Single-residue changes in a minibinder against a TetR/AcrR family regulator

The target is a TetR/AcrR family transcriptional regulator from a Chloroflexota bacterium, and the sequence used may represent one domain of the protein. The binder is a 74-residue minibinder.

Target sequence: MVPTAAVTREQRKTARKEAILAAAQGVFAKKGFDGATIADIATAAGVASGTVYLYYESKIDLFAALNARLWEVFIGAMRNADVPPDVRGGTRARIHAVFATASKHRDLLRLVFLNPDPRTEVARRMSNTDEARVQPLVEILQGGMDAGVVRQADPAMLGRLINSLVIIALYQCFIQRDGEDVHAFEDTVIEMIVGALTPS

Starting binder sequence: DAKKSFEKLSKDDLEEALEILKDEGGDAAKEAVKEIEKYLKSGKNKDKLIKKLLKYQEKRAEKNRAEIKDFFNN

Backbone model:
């Protein structure tokens, strides 16, 4: 099947944009956010700096795009996990998927955790998305509450706190302990969440 | 610096820019396409081309900030 000219241009535009993002990830990992330049990223991507500027207005915009991609990958992993209907099985499946995703994307996870900049537009943008990022979890929790398998609670607050617990566990496991004892972290997080979710 | 970066674009770079810009809507993208095509044909008026690319980037930046705000607030 021969694609149309419009589809071919969109495919090339998407591939080029992804190549620039991949290059940016590598440059940020090597030099840090402060040390990286648009010129470095352009060189790594095999394009002129002007071409990078046609896609992204700044280094901050590139970093924000990488951060958003990471969280989309985590949300997708949680939603697509093959989950049993019970609290323990469902929690185990989702937490395992999240930790497996973190292990697979460890370099990007490290980049995001070690190069946050709370003084920049990126940090402000990330703060504004906390509710949007937990919304898939809130929907899962609400569904469990409606079905009677999850403890009745404020699903937005519970989702926010569970999300925060998972984030700090990933940081401790993959950043502070360099991936040591992954299964122990998974098991501990699972038991904490099951304890919180199980009806009395 | 966007201006300096646009000033250094080669002919091949500008042909790539056409691929990027032709699928976008909006007056700034259409004007940039027109100026790139004129420059590639004539080799003249690079200053006008750079001005249109900077205007495009300015409008793109405004759109990106609006889209990011909408994304994060929804």
């Amino acid at each position: 099947m021969v694609p149309t000219a419009a589809v071919t241009r969109e495919q090339r535009k998407t591939a080029r944009k992804e190549a620039i993002l991949a290059a940016a990830q590598g440059v940020f990992a090597k030099k840090g956010f402060d040390g990286a330049t648009i010129a470095d990223i352009a060189t790594a991507a095999g394009v002129a700096s002007g071409t990078v500027y046609l896609y992204y207005e700044s280094k901050i915009d590139l970093f924000a795009a990488l951060n958003a991609r990471l969280w989309e990958v985590f949300i997708g992993a949680m939603r697509n996990a093959d989950v049993p209907p019970d609290v323990r099985g469902g929690t185990r499946a989702r937490i395992h998927a999240v930790f497996a995703t973190a292990s697979k994307h460890r370099d990007l996870l490290r980049l995001v955790f070690l190069n946050p900049d709370p003084r920049t537009e990126v940090a402000r943008r990330m703060s504004n998305t906390d509710e949007a990022r937990v919304q898939p979890l809130v929907e899962i929790l609400q569904g469990g509450m409606d079905a009677g398998v999850v403890r009745q609670a404020d699903p937005a607050m519970l989702g926010r706190l569970i999300n925060s617990l998972v984030i700090i566990a990933l940081y401790q496991c993959f950043i502070q302990r360099d991936g040591e004892d992954v299964h122990a972290f998974e098991d501990t997080v699972i038991e904490m969440i099951v304890g919180a979710l199980t009806p009395s | 610096d966007a201006k300096k970066s646009f000033e250094k674009l080669s002919k091949d770079d500008l042909e790539e820019a056409l691929e990027i810009l032709k699928d976008e809507g909006g007056d700034a993208a259409k004007e940039a396409v027109k100026e790139i095509e004129k420059y590639l044909k004539s080799g003249k008026n690079k200053d006008k081309l750079i001005k249109k690319l900077l205007k495009y980037q300015e409008k793109r930046a405004e759109k990106n900030r609006a889209e990011i705000k909408d994304f994060f607030n929804n």

The site on the target is mostly helical. It includes a basic stretch carrying Arg9, Arg12, Lys13 and Arg16, a short helix carrying Ser49, Gly50, Tyr53, Leu54 and Tyr55, a loop with Glu57, and a surface around Thr129. In the starting design, binder helix 1 lies against the short helix, helix 2 faces the basic stretch, and helix 4 reaches from Leu54 to Thr129.

All structures are computed, and every statement about binding is a prediction from the modeled interface, not a measurement. Each step makes one change to the reference, the best design up to that point, and is judged against it.

Step 1. Tryptophan in place of Arg60, in binder helix 4, is predicted to destabilize the complex. The arginine sits near the target's Lys17, a pairing of like charges that a neutral residue would relieve. With tryptophan, however, the binder has no reliable modeled placement. The rigid indole ring may fit poorly where a flexible chain can adapt, although there are no new contacts to confirm this. Arg60 is retained.

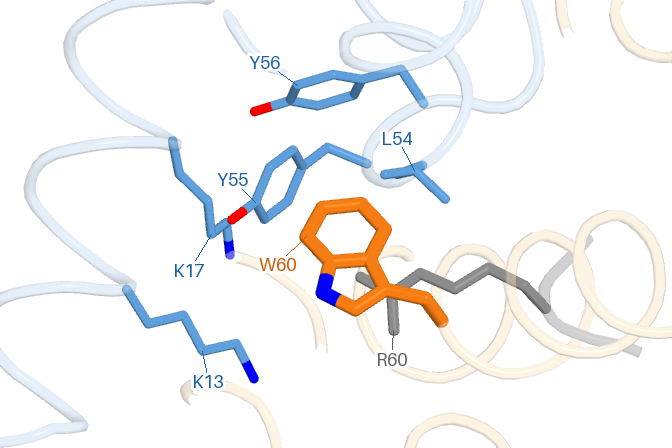
Tryptophan in place of binder Arg60, near target Lys17, Leu54 and Tyr55, with the old side chain in gray, the new one in orange and target residues in blue. Only one of the repeated predictions is pictured each time, with dashes for its possible hydrogen bonds; the discussion ignores those that don't recur across predictions.

Step 2. With arginine in place of Gln57, also in helix 4, predicted binding is improved. The glutamine only grazes the target's Tyr53 and Glu57, whereas the arginine packs against both and forms a hydrogen bond to the backbone of Glu57. Its longer chain and hydrogen-bond-donating tip probably let it span a gap that glutamine leaves open. This variant becomes the reference.

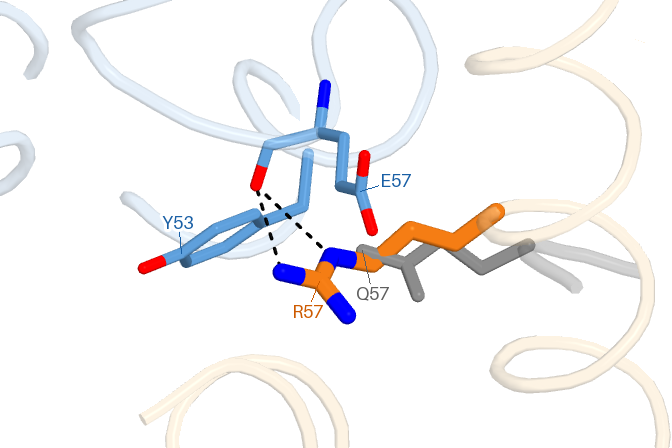
Arginine in place of binder Gln57, with target Tyr53 and Glu57.

Step 3. Lysine in place of Glu19, in helix 2, is predicted to be very harmful. The glutamate lies against the target's Arg9 and makes a salt bridge with Arg12, while the lysine variant yields no dependable pose. Reversing the charge beside these arginines most likely turns attraction into repulsion. The reference keeps Glu19.

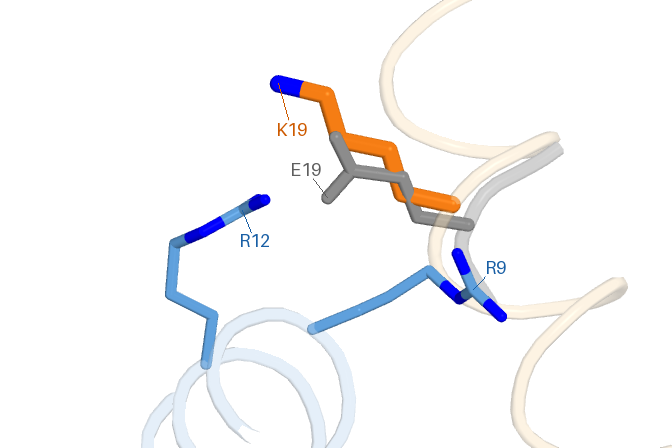
Lysine in place of binder Glu19, with the variant overlaid on the earlier design's pose and target Arg9 and Arg12 shown.

Step 4. Valine in place of Ala17, in helix 2, reduces predicted binding. Locally the fit looks closer, since valine packs on the target's Leu54, which alanine only brushes. Binder Asp13 also gains contact with target Ala48, and binder Ile20 with target Arg16 and Leu54. However, the binder's Glu16, Glu19 and Asp23 lose their salt bridges to the target's Arg16, Arg12 and Arg9, respectively. The branched side chain may nudge helix 2 out of alignment with the basic stretch, at a cost that the added packing does not repay. Ala17 stays.

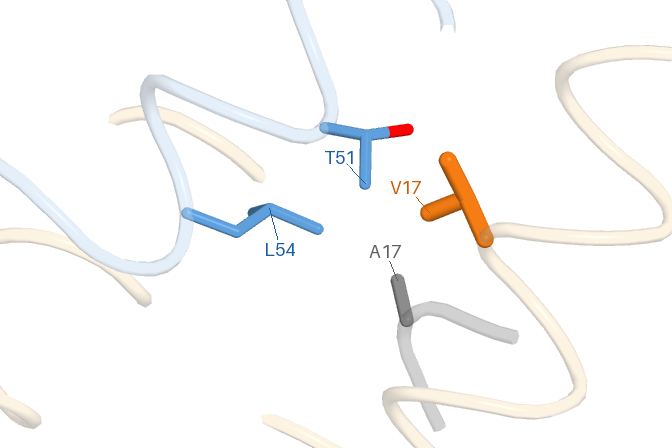
Valine in place of binder Ala17, with target Thr51 and Leu54.

Step 5. Aspartate in place of Phe72, near the end of helix 4, leaves predicted binding essentially unchanged. The phenylalanine packs against the target's Ala68, Trp71, Ala132 and Arg133. With aspartate the binder shifts, and the new side chain forms a salt bridge with target Arg124 and a hydrogen bond with Asn128. Binder Arg60 moves away from target Lys17 and hydrogen-bonds to the backbone of Tyr53 and Leu54, and binder Ile20 reaches Leu54. In exchange, binder Asn64 loses its hydrogen bond to the target's Tyr55 backbone, and binder Phe71 leaves target Glu72. The new interactions appear to offset the lost ones, and the change is not carried forward.

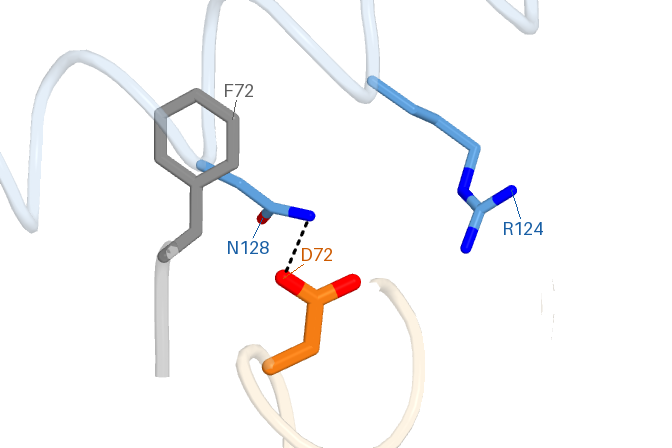
Aspartate in place of binder Phe72, with the old binder overlaid on the new pose and target Arg124 and Asn128 shown.

Step 6. Tyrosine in place of Phe6, in helix 1, is predicted to destabilize the complex severely. The phenylalanine ring rests on the target's Gly50, Tyr53 and Leu54, and the tyrosine variant cannot be placed with confidence. The two residues differ only by a hydroxyl group, which suggests that this snug, largely nonpolar spot lacks either room or a hydrogen-bonding partner for it. Phe6 is kept.

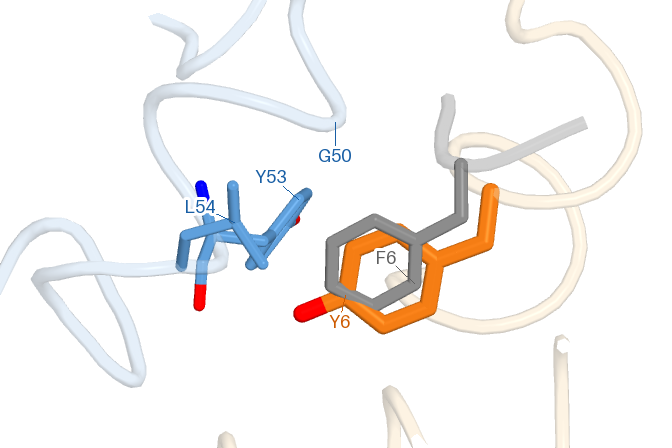
Tyrosine in place of binder Phe6, with target Gly50, Tyr53 and Leu54.

Step 7. With tyrosine in place of Leu53, in binder helix 4, predicted binding is greatly reduced. The leucine makes only marginal contact with the target's Leu54, and the variant has no well-defined position on the target. So light a contact does not explain so large an effect; the bigger ring may disturb the packing of the binder's own helices. The leucine remains.

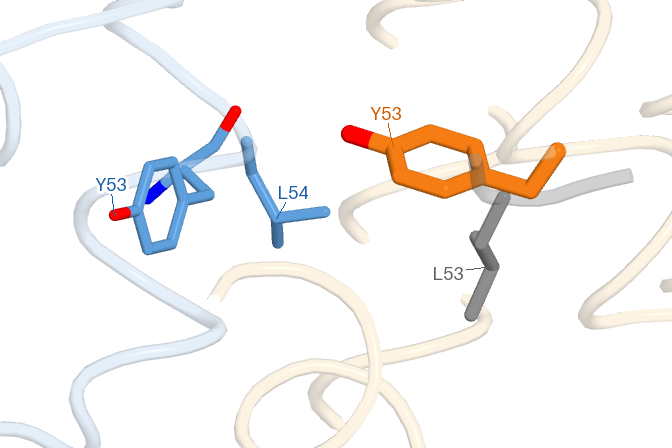
Tyrosine in place of binder Leu53, with target Tyr53 and Leu54.

Step 8. Aspartate in place of Glu16, in helix 2, is predicted to be highly harmful. The glutamate forms a salt bridge with the target's Arg16, and with aspartate no trustworthy complex emerges. Because the charge is the same, the likely causes are the shorter reach of aspartate and its weaker tendency to form a helix. The change is discarded.

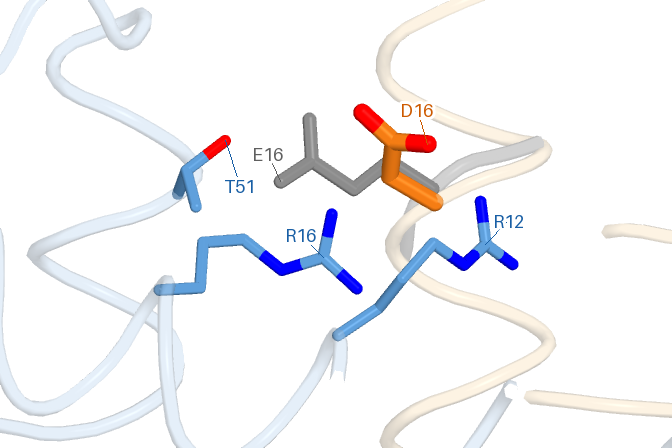
Aspartate in place of binder Glu16, with target Arg12, Arg16 and Thr51.

Step 9. Glutamate in place of Ser5, in helix 1, sharply reduces predicted binding. The small serine fits against the target's Ser49 and Tyr53, whereas the glutamate variant gives only an uncertain pose. A longer, charged side chain plausibly crowds this close approach and prevents helix 1 from settling. Ser5 is retained.

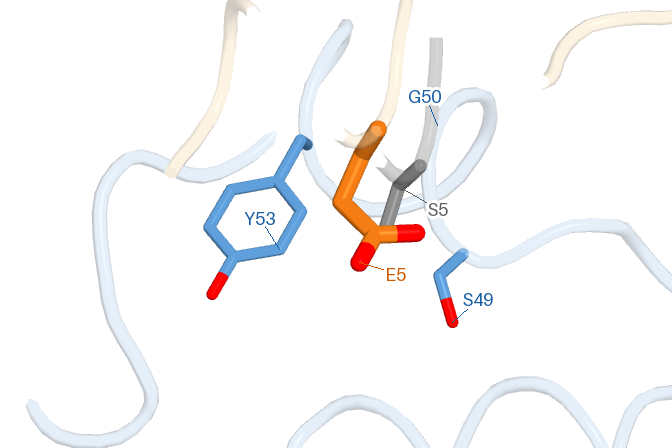
Glutamate in place of binder Ser5, with target Ser49, Gly50 and Tyr53.

Step 10. Methionine in place of Leu9, in the loop after binder helix 1, is predicted to stabilize the complex. Both residues pack on the target's Gly50, so the new contacts arise elsewhere. Binder Asp1 gains a backbone hydrogen bond with target Tyr53, binder Arg65 packs on target Met126, and binder Phe71 on target Ile75. Glycine leaves a flat surface, and the flexible, unbranched methionine may conform to it better and let the whole binder seat more closely. This design, with Arg57 and Met9, becomes the reference.

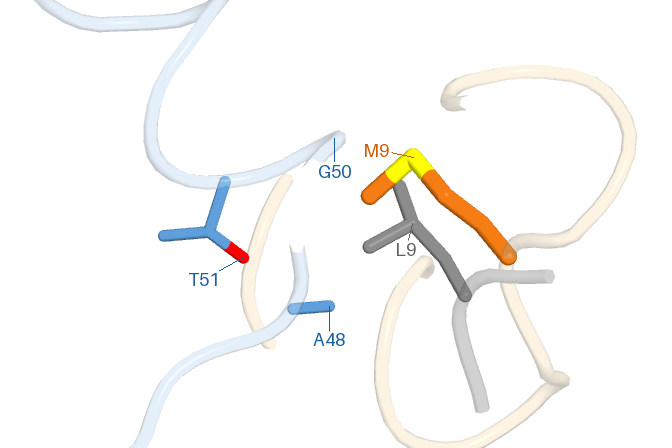
Methionine in place of binder Leu9, with target Ala48, Gly50 and Thr51.

Step 11. Arginine in place of Asp1, at the binder's N-terminus, is predicted to destabilize the complex strongly. The backbone hydrogen bond with the target's Tyr53 gives way to a glancing contact. Binder Asp23 also loses its salt bridge with target Arg9, and binder Arg65 moves from target Met126 to Arg125. An acidic residue generally suits the start of a helix, so the charge reversal may unsettle helix 1, though the contacts account only partly for the size of the effect. Asp1 stays.

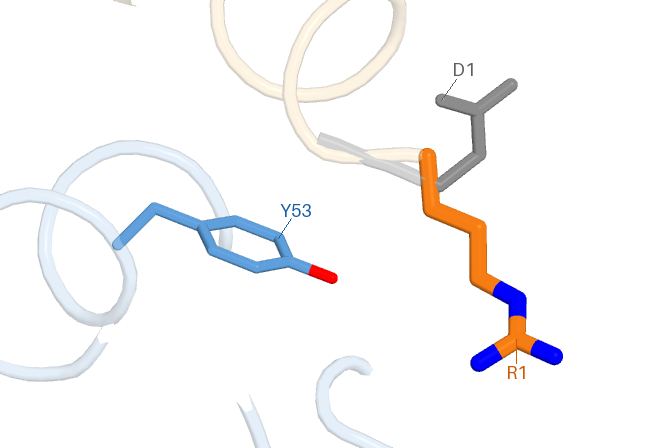
Arginine in place of binder Asp1, with target Tyr53.

Step 12. Valine in place of Ala2, in helix 1, is predicted to be harmful. Either residue packs on the target's Tyr53, but with valine the binder is displaced. Its Ile20 gains contact with target Leu54, while its Asp1 loses the hydrogen bond with Tyr53, its Arg60 no longer packs on Tyr55, and its Asn64 loses the hydrogen bond to the Tyr55 backbone. The extra bulk probably levers the binder away from these contacts. The reference keeps alanine.

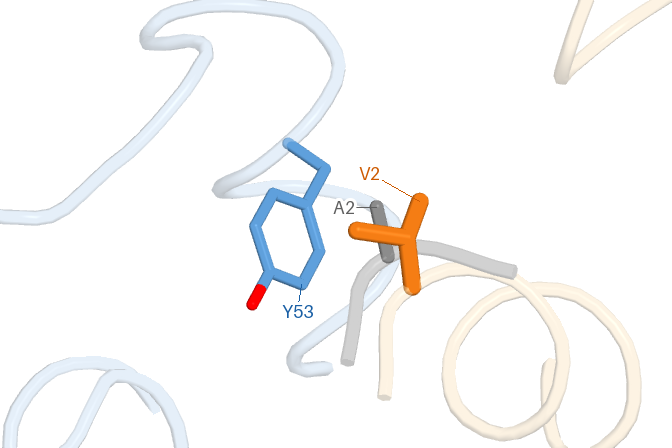
Valine in place of binder Ala2, with target Tyr53.

Step 13. Predicted binding is reduced with valine in place of Ile68, in helix 4. The isoleucine packs on the target's Ala64, Ala68 and Met126, whereas valine has no consistent contact with the target. Binder Phe71 gains packing on target Trp71, but binder Arg65 loses Met126. Alanines project very little from the target helix, and valine, one carbon smaller than isoleucine, appears to fall short of them. Ile68 is kept.

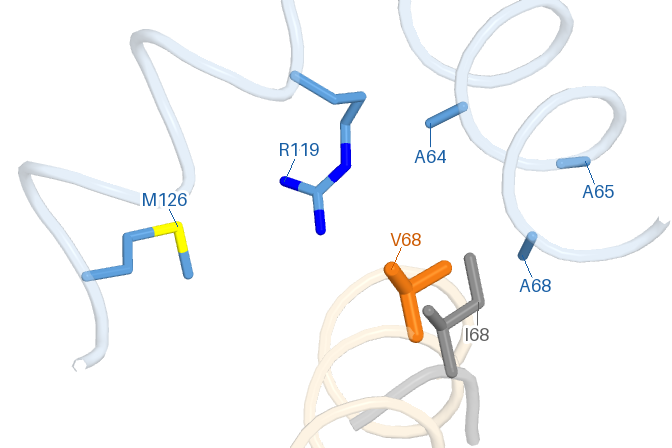
Valine in place of binder Ile68, with target Ala64, Ala65, Ala68 and Met126.

Step 14. Valine in place of Phe72 is predicted to destabilize the complex. In the current reference the phenylalanine packs on the target's Trp71 and Arg133, while valine merely skims Thr129, Ala132 and Arg133. Binder Asp1 also loses its hydrogen bond with target Tyr53, and binder Glu16 and Arg65 lose their packing on target Arg16 and Met126, respectively. Valine seems to give up the ring's broad contact without offering the polar alternative that aspartate finds in step 5. Phe72 remains.

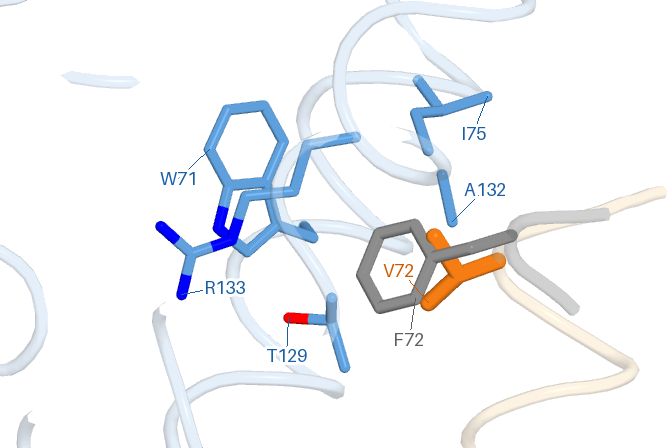
Valine in place of binder Phe72, with target Trp71, Thr129, Ala132 and Arg133.

Step 15. Glycine in place of Ala61, in helix 4, is predicted to be helpful. The alanine packs on the target's Glu57, whereas glycine only lightly contacts Glu57 and Asp61. Binder Ile20 gains packing on target Leu54, and binder Arg60 is no longer close to the like charge of target Lys17. The hydrogen bond from binder Asp1 to target Tyr53 and the packing of binder Arg65 on target Met126 are both lost. Glycine usually weakens a helix, but removing the methyl group may let this one lie more comfortably over the acidic residues; the contacts alone do not establish the cause. This variant becomes the reference.

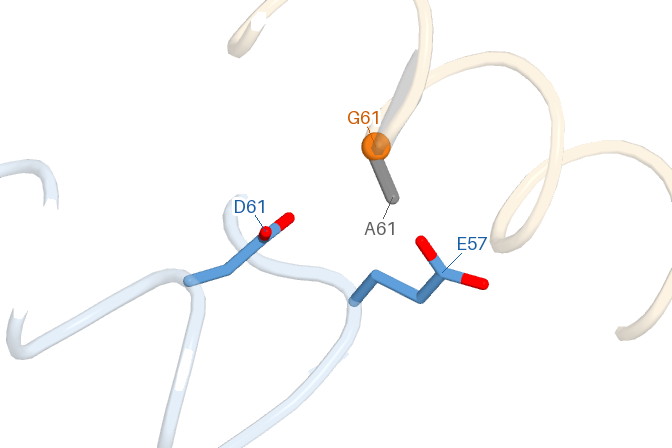
Glycine in place of binder Ala61, with target Glu57 and Asp61.

The best design overall carries arginine in place of Gln57, methionine in place of Leu9 and glycine in place of Ala61. Its predicted binding is greatly improved over the starting design, and its interface is modeled with confidence.

Final binder sequence: DAKKSFEKMSKDDLEEALEILKDEGGDAAKEAVKEIEKYLKSGKNKDKLIKKLLKYREKRGEKNRAEIKDFFNN

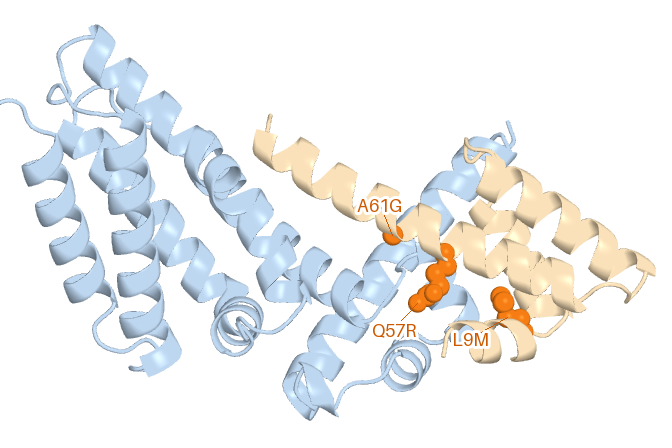
The whole final complex, with the target in pale blue, the binder in pale orange and the side chains that differ from the start as orange spheres.

Against the target's short helix, the predictions favor a close fit: small residues at binder positions 2 and 5, phenylalanine at 6, and methionine at 9 over the target's Gly50. Binder Ile20 and Tyr56 add packing on target Leu54. Against the basic stretch they favor acidic side chains with enough reach, with binder Glu16, Glu19 and Asp23 paired to target Arg16, Arg12 and Arg9.

Along helix 4, the predictions favor arginine at 57 to reach the target's Glu57 backbone, and glycine at 61. Binder Arg60 and Asn64 engage target Tyr55, and binder Arg65 forms salt bridges with target Glu57 and Asp61. Large nonpolar residues suit the far end, where binder Ile68, Phe71 and Phe72 cover the target surface around Ala64, Ala68, Trp71 and Ile75, although aspartate at 72 is predicted to be harmless in a shifted pose.

The predictions disfavor charge reversal at binder positions 1 and 19, the larger side chains tried at 2, 5, 6, 17, 53 and 60, aspartate at 16, and valine at 68 or 72. They favor a binder that fits the target's short helix closely while keeping its salt bridges to the basic stretch intact.